The target is a DUF4440 domain-containing protein, with this sequence: MVNPTGEQIALPTDPAELPAAFEQAFNSGSIEGIRQLFDPQAVRVLSPGHAQSGEQMWKAAAETLPERLPVKLSVRHIYTAGDTALMICDYVHEGTGPDGKHLRLEGTAADILRRGSDGVWRCLISNPPGTSRA

The starting binder is a nanobody (VHH), numbered sequentially along its chain: ELQLVESGGGLVQAGGSLTVSCAASGRLSSYGYTAWSRQAPGKERELVAGITRGGSTSYADTVKGRFTISRDNAKNTLYLQMNSLKPEDTAMYYCAAFPNELAFRDDDAGYWGQGTQVTVSG

Structure prediction before any mutation:
Amino acid sequence: MVNPTGEQIALPTDPAELPAAFEQAFNSGSIEGIRQLFDPQAVRVLSPGHAQSGEQMWKAAAETLPERLPVKLSVRHIYTAGDTALMICDYVHEGTGPDGKHLRLEGTAADILRRGSDGVWRCLISNPPGTSRA
Amino acid sequence: ELQLVESGGGLVQAGGSLTVSCAASGRLSSYGYTAWSRQAPGKERELVAGITRGGSTSYADTVKGRFTISRDNAKNTLYLQMNSLKPEDTAMYYCAAFPNELAFRDDDAGYWGQGTQVTVSG
């Protein structure tokens, strides 16, 4: 449920809800909204063998978010085991880059989701490269 | 069209140090993400280090603690300082500039230099 202030992102109690929540937070440019969708111990894979975590990850994300390309997510599969899920999710980022060129970036992420003690599912490992080699 | 020209490669002994440089024909600060990648013979290209417009850096696990990326916006130059070099660091090193951090996943979304060879003997 979106609260009346307009800044709150509904926190998912079903892992299938996480992509829509992320789309809304990301496309609105809300680093606070995005961060609520990630586990406190989250790791983000930038490329194979190249990952970030912690406050360094969030600082980098905040610095790059204004240059975002809007995203559309399409869940291919979710495999849930207890409080852990593997989500296979197709993504497309598309828009005008800072130099005026049209960009379309697409791929398939392989993400790990975790249900917290509050019953909310969050991304624990964000892996947009999926199974790509180095 | 942004042009990127790497220099500073060469032959160095294992354990040694080397700095490679990338001169840009335009403002690197106009690009949201600039990076060094490398490709060894018979291997795929890998992202080694990147720096955001805001100055946040990131490194591949294989080079953390040994390599340092930096950018001098006044000189339009990107640097990679490589210390404690190993034979496994032998590769062609490429400079790249991308509109943003996400675009590096698509080689065609960025501008690339021609590369500079680093050879670590040992």

None of these binders has been made or tested, so all structures and binding effects are predictions.

What happens when the starting binder receives G to D at position 54 and S to W at position 56?

The predicted effect is strongly negative, so the starting design remains the current lead. In the binder's CDR2 loop, S56 hydrogen-bonds to target K59 and E63 and rests against A60, while G54 skims the same helix. The candidate cannot be placed reliably. A bulky ring may crowd the helix, and an added acid may repel target E63.

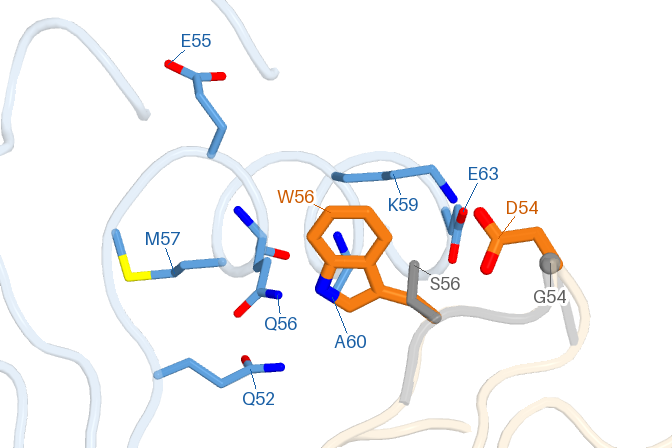
G to D at position 54 and S to W at position 56 are laid onto the earlier pose, with old side chains gray, new ones orange, and target residues including K59, A60 and E63 blue. Here and below, any dashes link polar atoms that lie close in one sampled model; the description keeps to bonds found in a majority of the models.

How does the binder fare with S to L at position 58 and N to H at position 100?

It comes out far behind in the prediction. Binder S58 hydrogen-bonds to target H50, whereas leucine, lacking a polar group, leans on target L46. In CDR3, N100 bonds to the backbone of target E67, but histidine only grazes target F26 and R44. Framework contacts with target H50 and R133 also disappear, and new contacts with target P128 and K101 apparently do not compensate.

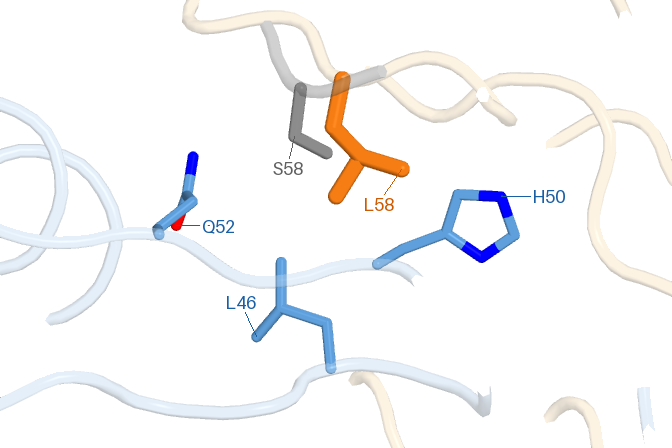
S to L at position 58 is shown beside target L46, H50 and Q52.

What follows from T to S at position 52 together with A to Y at position 109?

The modelled interaction gets much weaker. Binder T52 hydrogen-bonds to target E63 and touches T64, while binder A109 lies at the edge of target L103 and L105. Serine keeps the hydroxyl but drops a methyl group, and tyrosine needs far more room than alanine. Without a dependable structure, neither can be singled out.

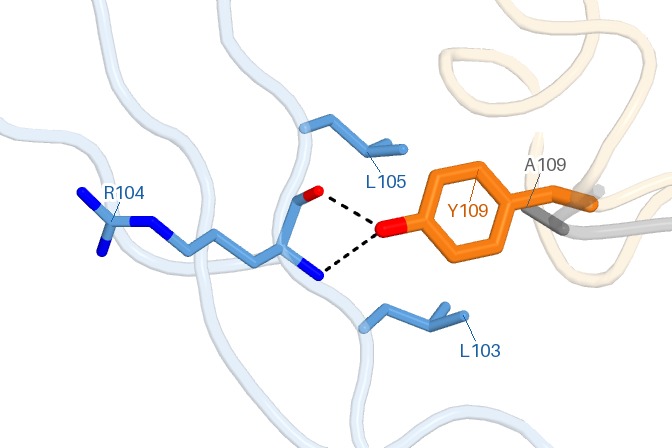
A to Y at position 109 appears with target L103, R104 and L105.

Does pairing T to L at position 52 with A to W at position 103 help or hurt?

The pair is computed to be highly unfavorable. Leucine cannot reproduce the threonine side chain's hydrogen bond to target E63. Tryptophan puts a large ring into CDR3 where alanine just reaches target L105. Lost bonding and crowding are both plausible, but the candidate's placement is uncertain.

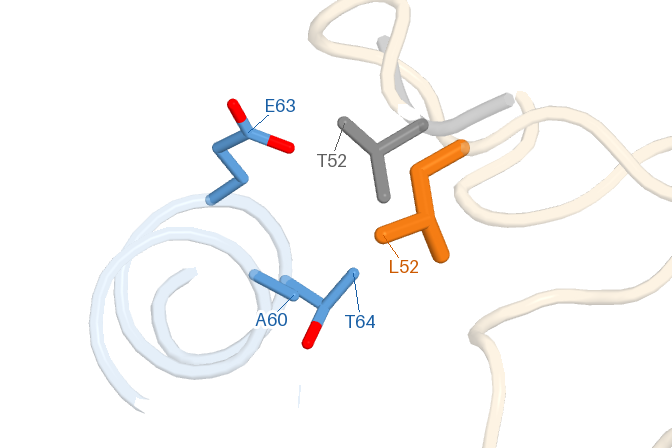
T to L at position 52 is drawn with target A60, E63 and T64.

What is the effect of G to S at position 55 plus A to E at position 109?

This candidate falls far behind in the prediction. Binder G55 only brushes target E63, and binder A109 has similarly light contact with target L103 and L105. A charge near those leucines could be costly, but no trustworthy arrangement emerges, and such faint contacts do not explain the result.

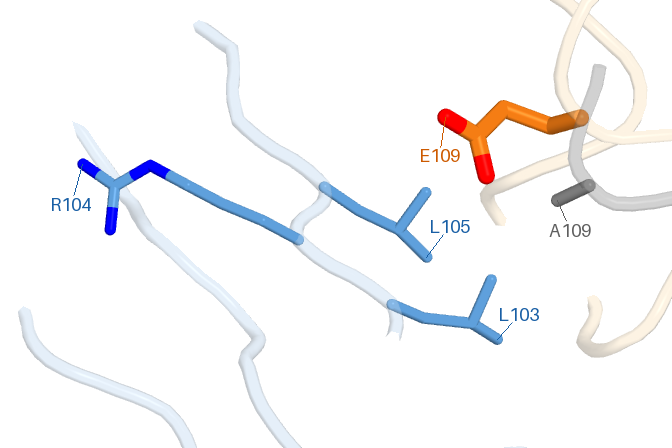
A to E at position 109 is shown near target L103, R104 and L105.

What does N to S at position 100 do on its own?

Its predicted effect is sharply negative, and the binder has no well-defined placement. Asparagine's amide reaches the backbone of target E67. Serine is also polar but shorter, which suggests that reach and shape matter at this CDR3 position.

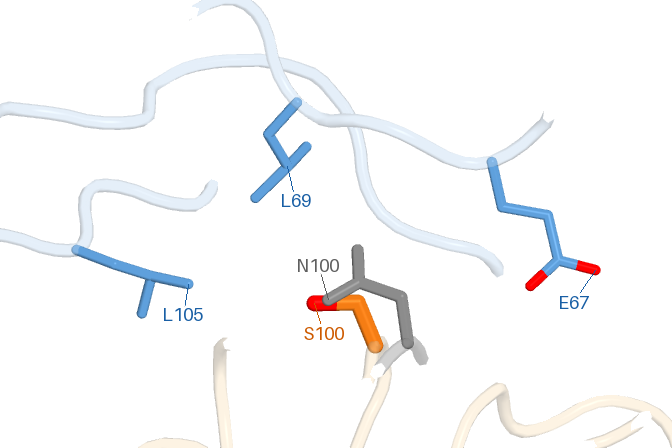
N to S at position 100 appears with target E67, L69 and L105.

How do S to A at position 58 and Y to L at position 111 compare with the current lead?

The modelled interaction becomes far weaker, with no reliable geometry. Alanine removes the hydroxyl that bonds to target H50. Leucine removes a CDR3 aromatic ring and its hydroxyl from the fringe of target D99 and K101. Either loss could contribute.

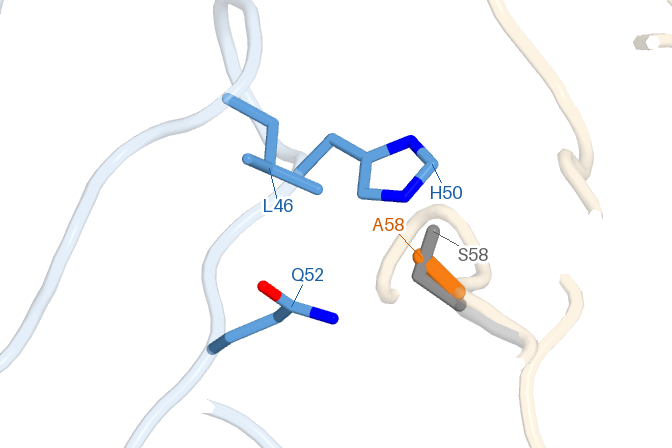
S to A at position 58 is laid onto the earlier pose beside target L46, H50 and Q52.

What comes of Y to F at position 31 combined with D to N at position 108?

The predicted effect is positive, and both replacements enter the current lead. Neither original residue has a steady target contact. Now F31 in CDR1 rests on target P98, and N108 in CDR3 forms a backbone-to-backbone hydrogen bond with target R104. Binder E1 gains a salt bridge to target K101, and binder L2 a backbone hydrogen bond to target D99. Some contacts go, including the bond from binder N100 to target E67. Phenylalanine's nonpolar ring plausibly suits proline, but the credit belongs to the pair.

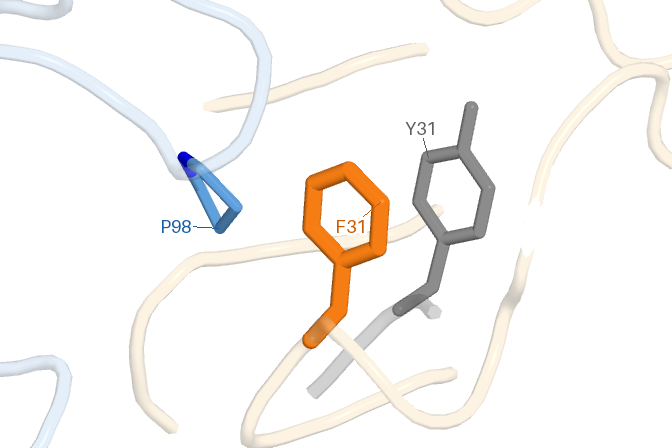
Y to F at position 31 is shown with target P98.

How does S to M at position 56 affect the binder?

It is computed to be very unfavorable, leaving the complex poorly defined. Serine hydrogen-bonds to target K59 and E63 while fitting against A60. Methionine is longer and has no hydroxyl, so this single replacement suggests that the helix favors a small polar neighbor.

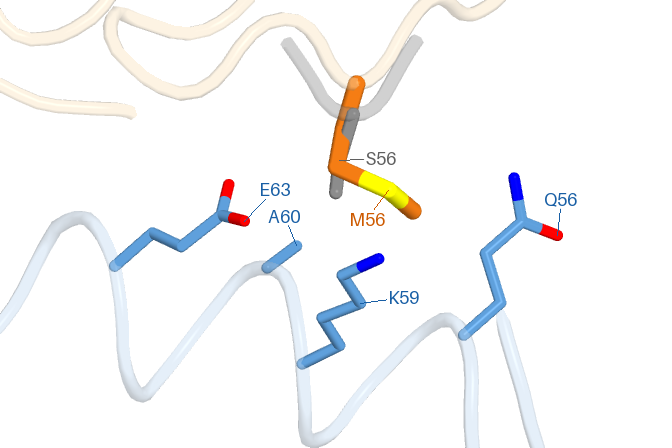
S to M at position 56 is drawn beside target Q56, K59, A60 and E63.

Where does a candidate with S to D at position 58 and A to P at position 109 land?

It comes out ahead in the prediction and becomes the current lead. Binder D58 keeps the hydrogen bond to target H50 and adds contact with L46. Binder P109 gives up alanine's contact with target L105 and only skims R104, while neighboring binder N108 trades its backbone bond to target R104 for contact with L105. Binder S56 also regains a backbone hydrogen bond to target E63. Aspartate may be a good partner for histidine, and proline may stiffen CDR3, but their contributions are not separated.

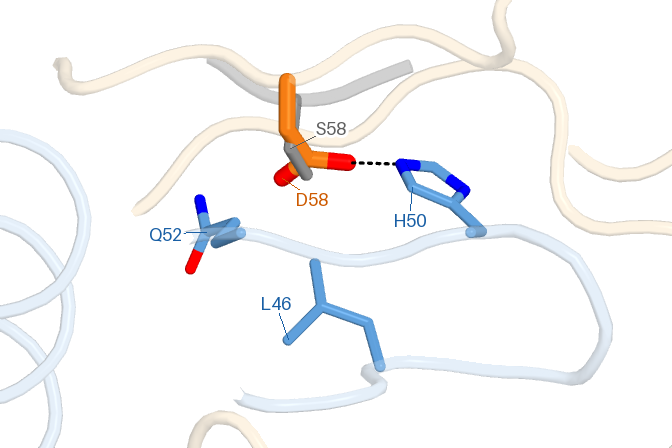
S to D at position 58 appears with target L46, H50 and Q52.

What results from G to E at position 32 and L to S at position 102?

The predicted effect is large and negative, with no credible placement. Binder G32 lies just within reach of target T64 and E67, so glutamate could bring like charges together. Binder L102 lightly touches target H93, and serine offers less nonpolar surface there. Both explanations are tentative.

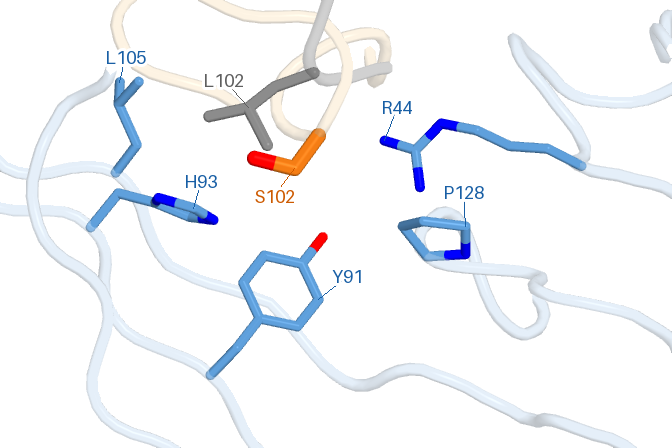
L to S at position 102 is shown among target R44, Y91, H93, L105 and P128.

What if N to S at position 100 accompanies N to D at position 108?

The modelled interaction weakens greatly, and the new contacts cannot be determined. In the current lead, binder N100 lies against target T64 and R68, and binder N108 against target L105. Serine at position 100 is already unfavorable alone in the starting design, so it may account for much of this result. The share of the restored charge is unknown.

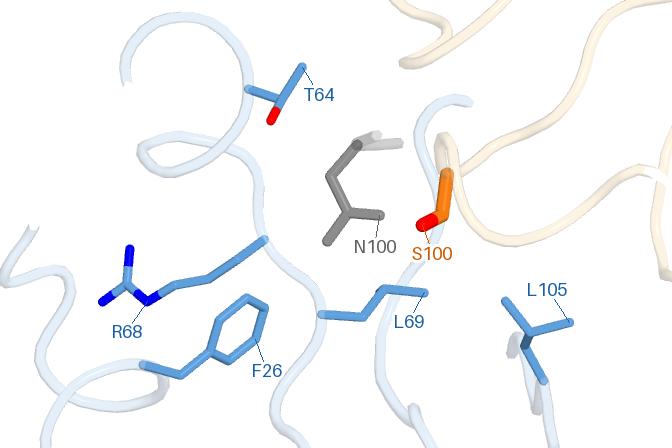
N to S at position 100 is drawn with target F26, T64, R68, L69 and L105.

How does the current lead respond to F to Y at position 31 and D to S at position 58?

The candidate comes out behind in the prediction. Tyrosine still meets target P98, but serine loses the hydrogen bond to target H50 and only brushes L46, H50 and Q52. Binder N100 also loses contact with target T64 and R68. Since serine does make that hydrogen bond in earlier designs, its fit probably depends on the surrounding sequence.

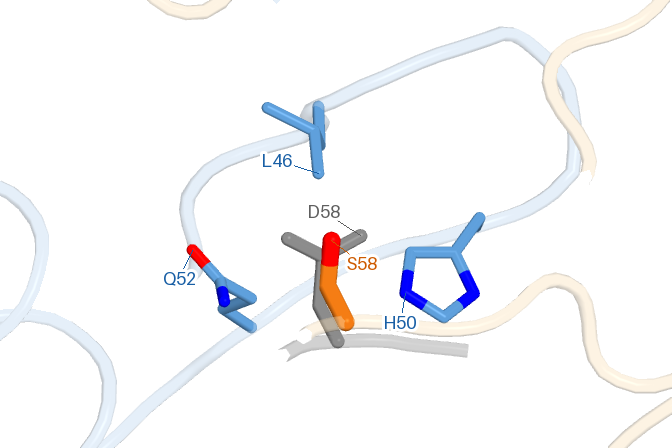
D to S at position 58 is shown beside target L46, H50 and Q52.

What is the outcome of S to L at position 56?

This replacement is computed to be strongly unfavorable. Leucine sits against target K59, A60 and E63, but serine's hydrogen bonds are gone, as are more distant contacts with target H50, R68 and A134. Taken with the methionine and tryptophan candidates, this suggests that nonpolar bulk cannot substitute for a compact hydrogen-bonding group here.

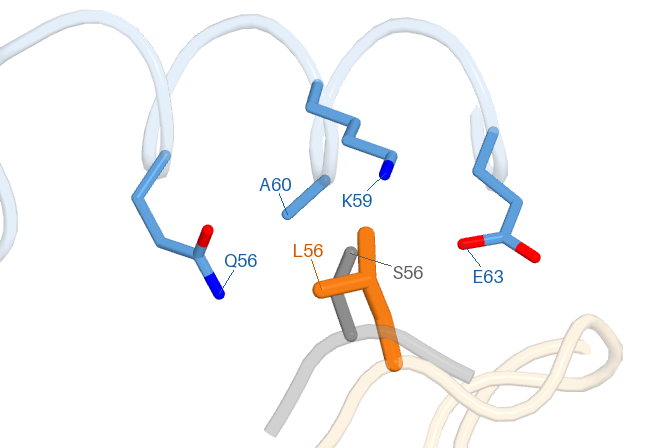
S to L at position 56 appears with target Q56, K59, A60 and E63.

Which way do G to H at position 55 and P to Y at position 99 move the prediction?

The modelled interaction gets much weaker. Histidine, like glycine, hardly engages target E63. Binder P99 contacts target L69 and L103, whereas tyrosine contacts target P98 and L103. Binder N100 loses its hold on target T64 and R68, and binder L2 its bond to target D99. Removing proline may reshape CDR3, although histidine could also contribute.

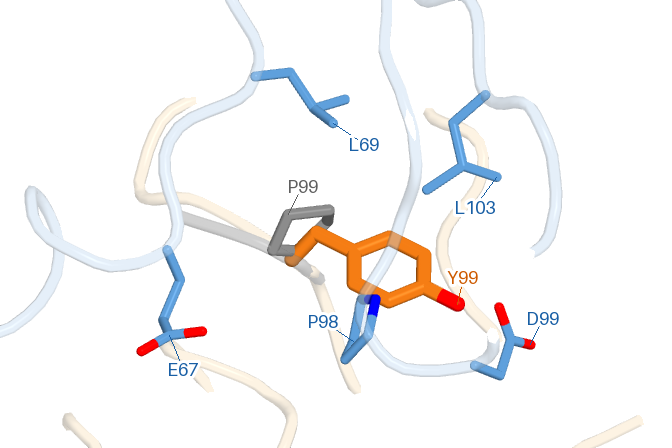
P to Y at position 99 is drawn among target E67, L69, P98, D99 and L103.

What happens with G to Y at position 54 and Y to W at position 111?

The candidate trails far behind in the prediction and has no settled orientation. In the current lead, binder Y111 hydrogen-bonds to target D99 and nestles against D99, K101 and L103. Tryptophan is larger and lacks the hydroxyl, so it may fit poorly. Replacing binder G54, which scarcely meets target E63, could also strain CDR2.

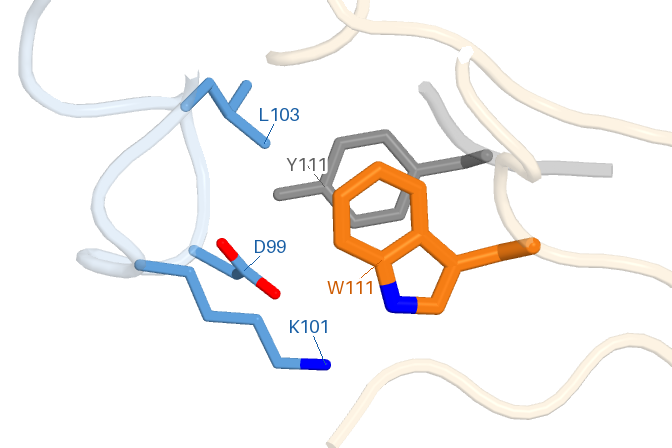
Y to W at position 111 is shown with target D99, K101 and L103.

How does F to Y at position 31 fare alongside P to L at position 109?

The predicted effect is negative. Tyrosine keeps the contact with target P98, and leucine lies against target L103 and L105, where proline only grazes R104. However, binder E1 no longer presses against target K101, binder L2 loses its bond to target D99, and binder T52 leaves target A60. Extra local contact may come at the expense of fit elsewhere, though either replacement could be responsible.

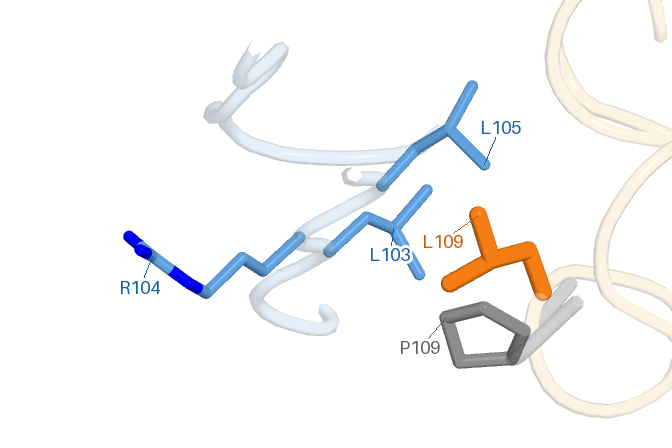
P to L at position 109 appears beside target L103, R104 and L105.

What does L to F at position 102 do?

The modelled interaction gets stronger, and this candidate becomes the current lead. Leucine makes only glancing contact with target H93, whereas phenylalanine settles against target F26, A61 and T64. Binder P99 and A103 gain contact with target L105, and binder F31 with target D99, although binder T52 loses target T64. The broad aromatic ring probably fills a largely nonpolar space that leucine leaves open.

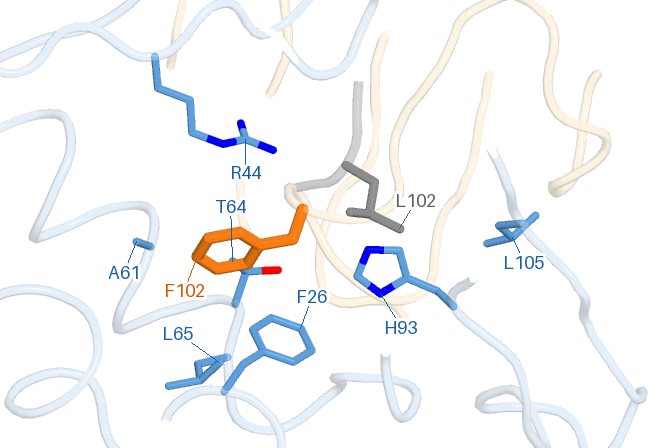
L to F at position 102 is shown among target residues including F26, A61, T64, H93 and L105.

This last candidate is the best overall and comes out far ahead of the starting binder in the prediction. It carries Y to F at position 31, S to D at position 58, L to F at position 102, D to N at position 108 and A to P at position 109.

Its sequence is: ELQLVESGGGLVQAGGSLTVSCAASGRLSSFGYTAWSRQAPGKERELVAGITRGGSTDYADTVKGRFTISRDNAKNTLYLQMNSLKPEDTAMYYCAAFPNEFAFRDDNPGYWGQGTQVTVSG

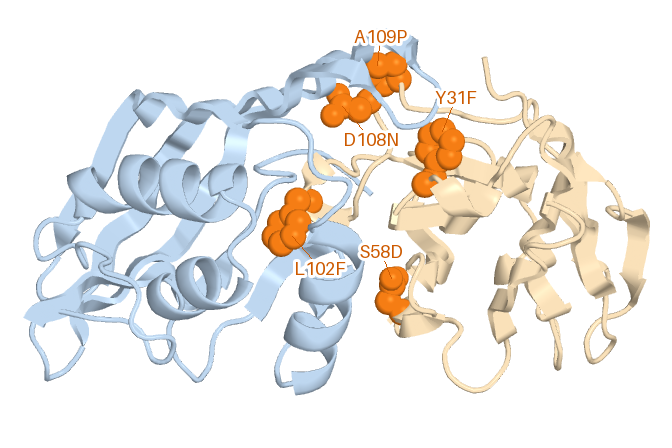
The final complex shows the target in pale blue and the binder in pale orange, with side chains that differ from the start as orange spheres.

Against this target, the predictions favor a compact, polar CDR2. Binder T52 and S56 hydrogen-bond to the helix bearing target K59 and E63, binder R53 forms a salt bridge with target E67, and binder D58 bonds to target H50. In CDR3, they favor an amide at position 100, beside target T64, E67 and R68, and an aromatic ring at position 102, against target F26, A61 and T64. Single replacements make the evidence clearest for binder S56, N100 and F102.

Around these, the favored design covers target L105 with binder P99, A103, N108 and P109, and meets the target stretch from P98 to L103 with the rings of binder F31 and Y111 and a salt bridge from binder E1. The individual preferences here are less certain. The predictions argue against nonpolar bulk at binder position 56 and against shortening position 100 to serine. More tentatively, from paired replacements, they disfavor nonpolar residues at position 58 and replacing binder T52, P99, Y111 or the glycines at positions 32, 54 and 55.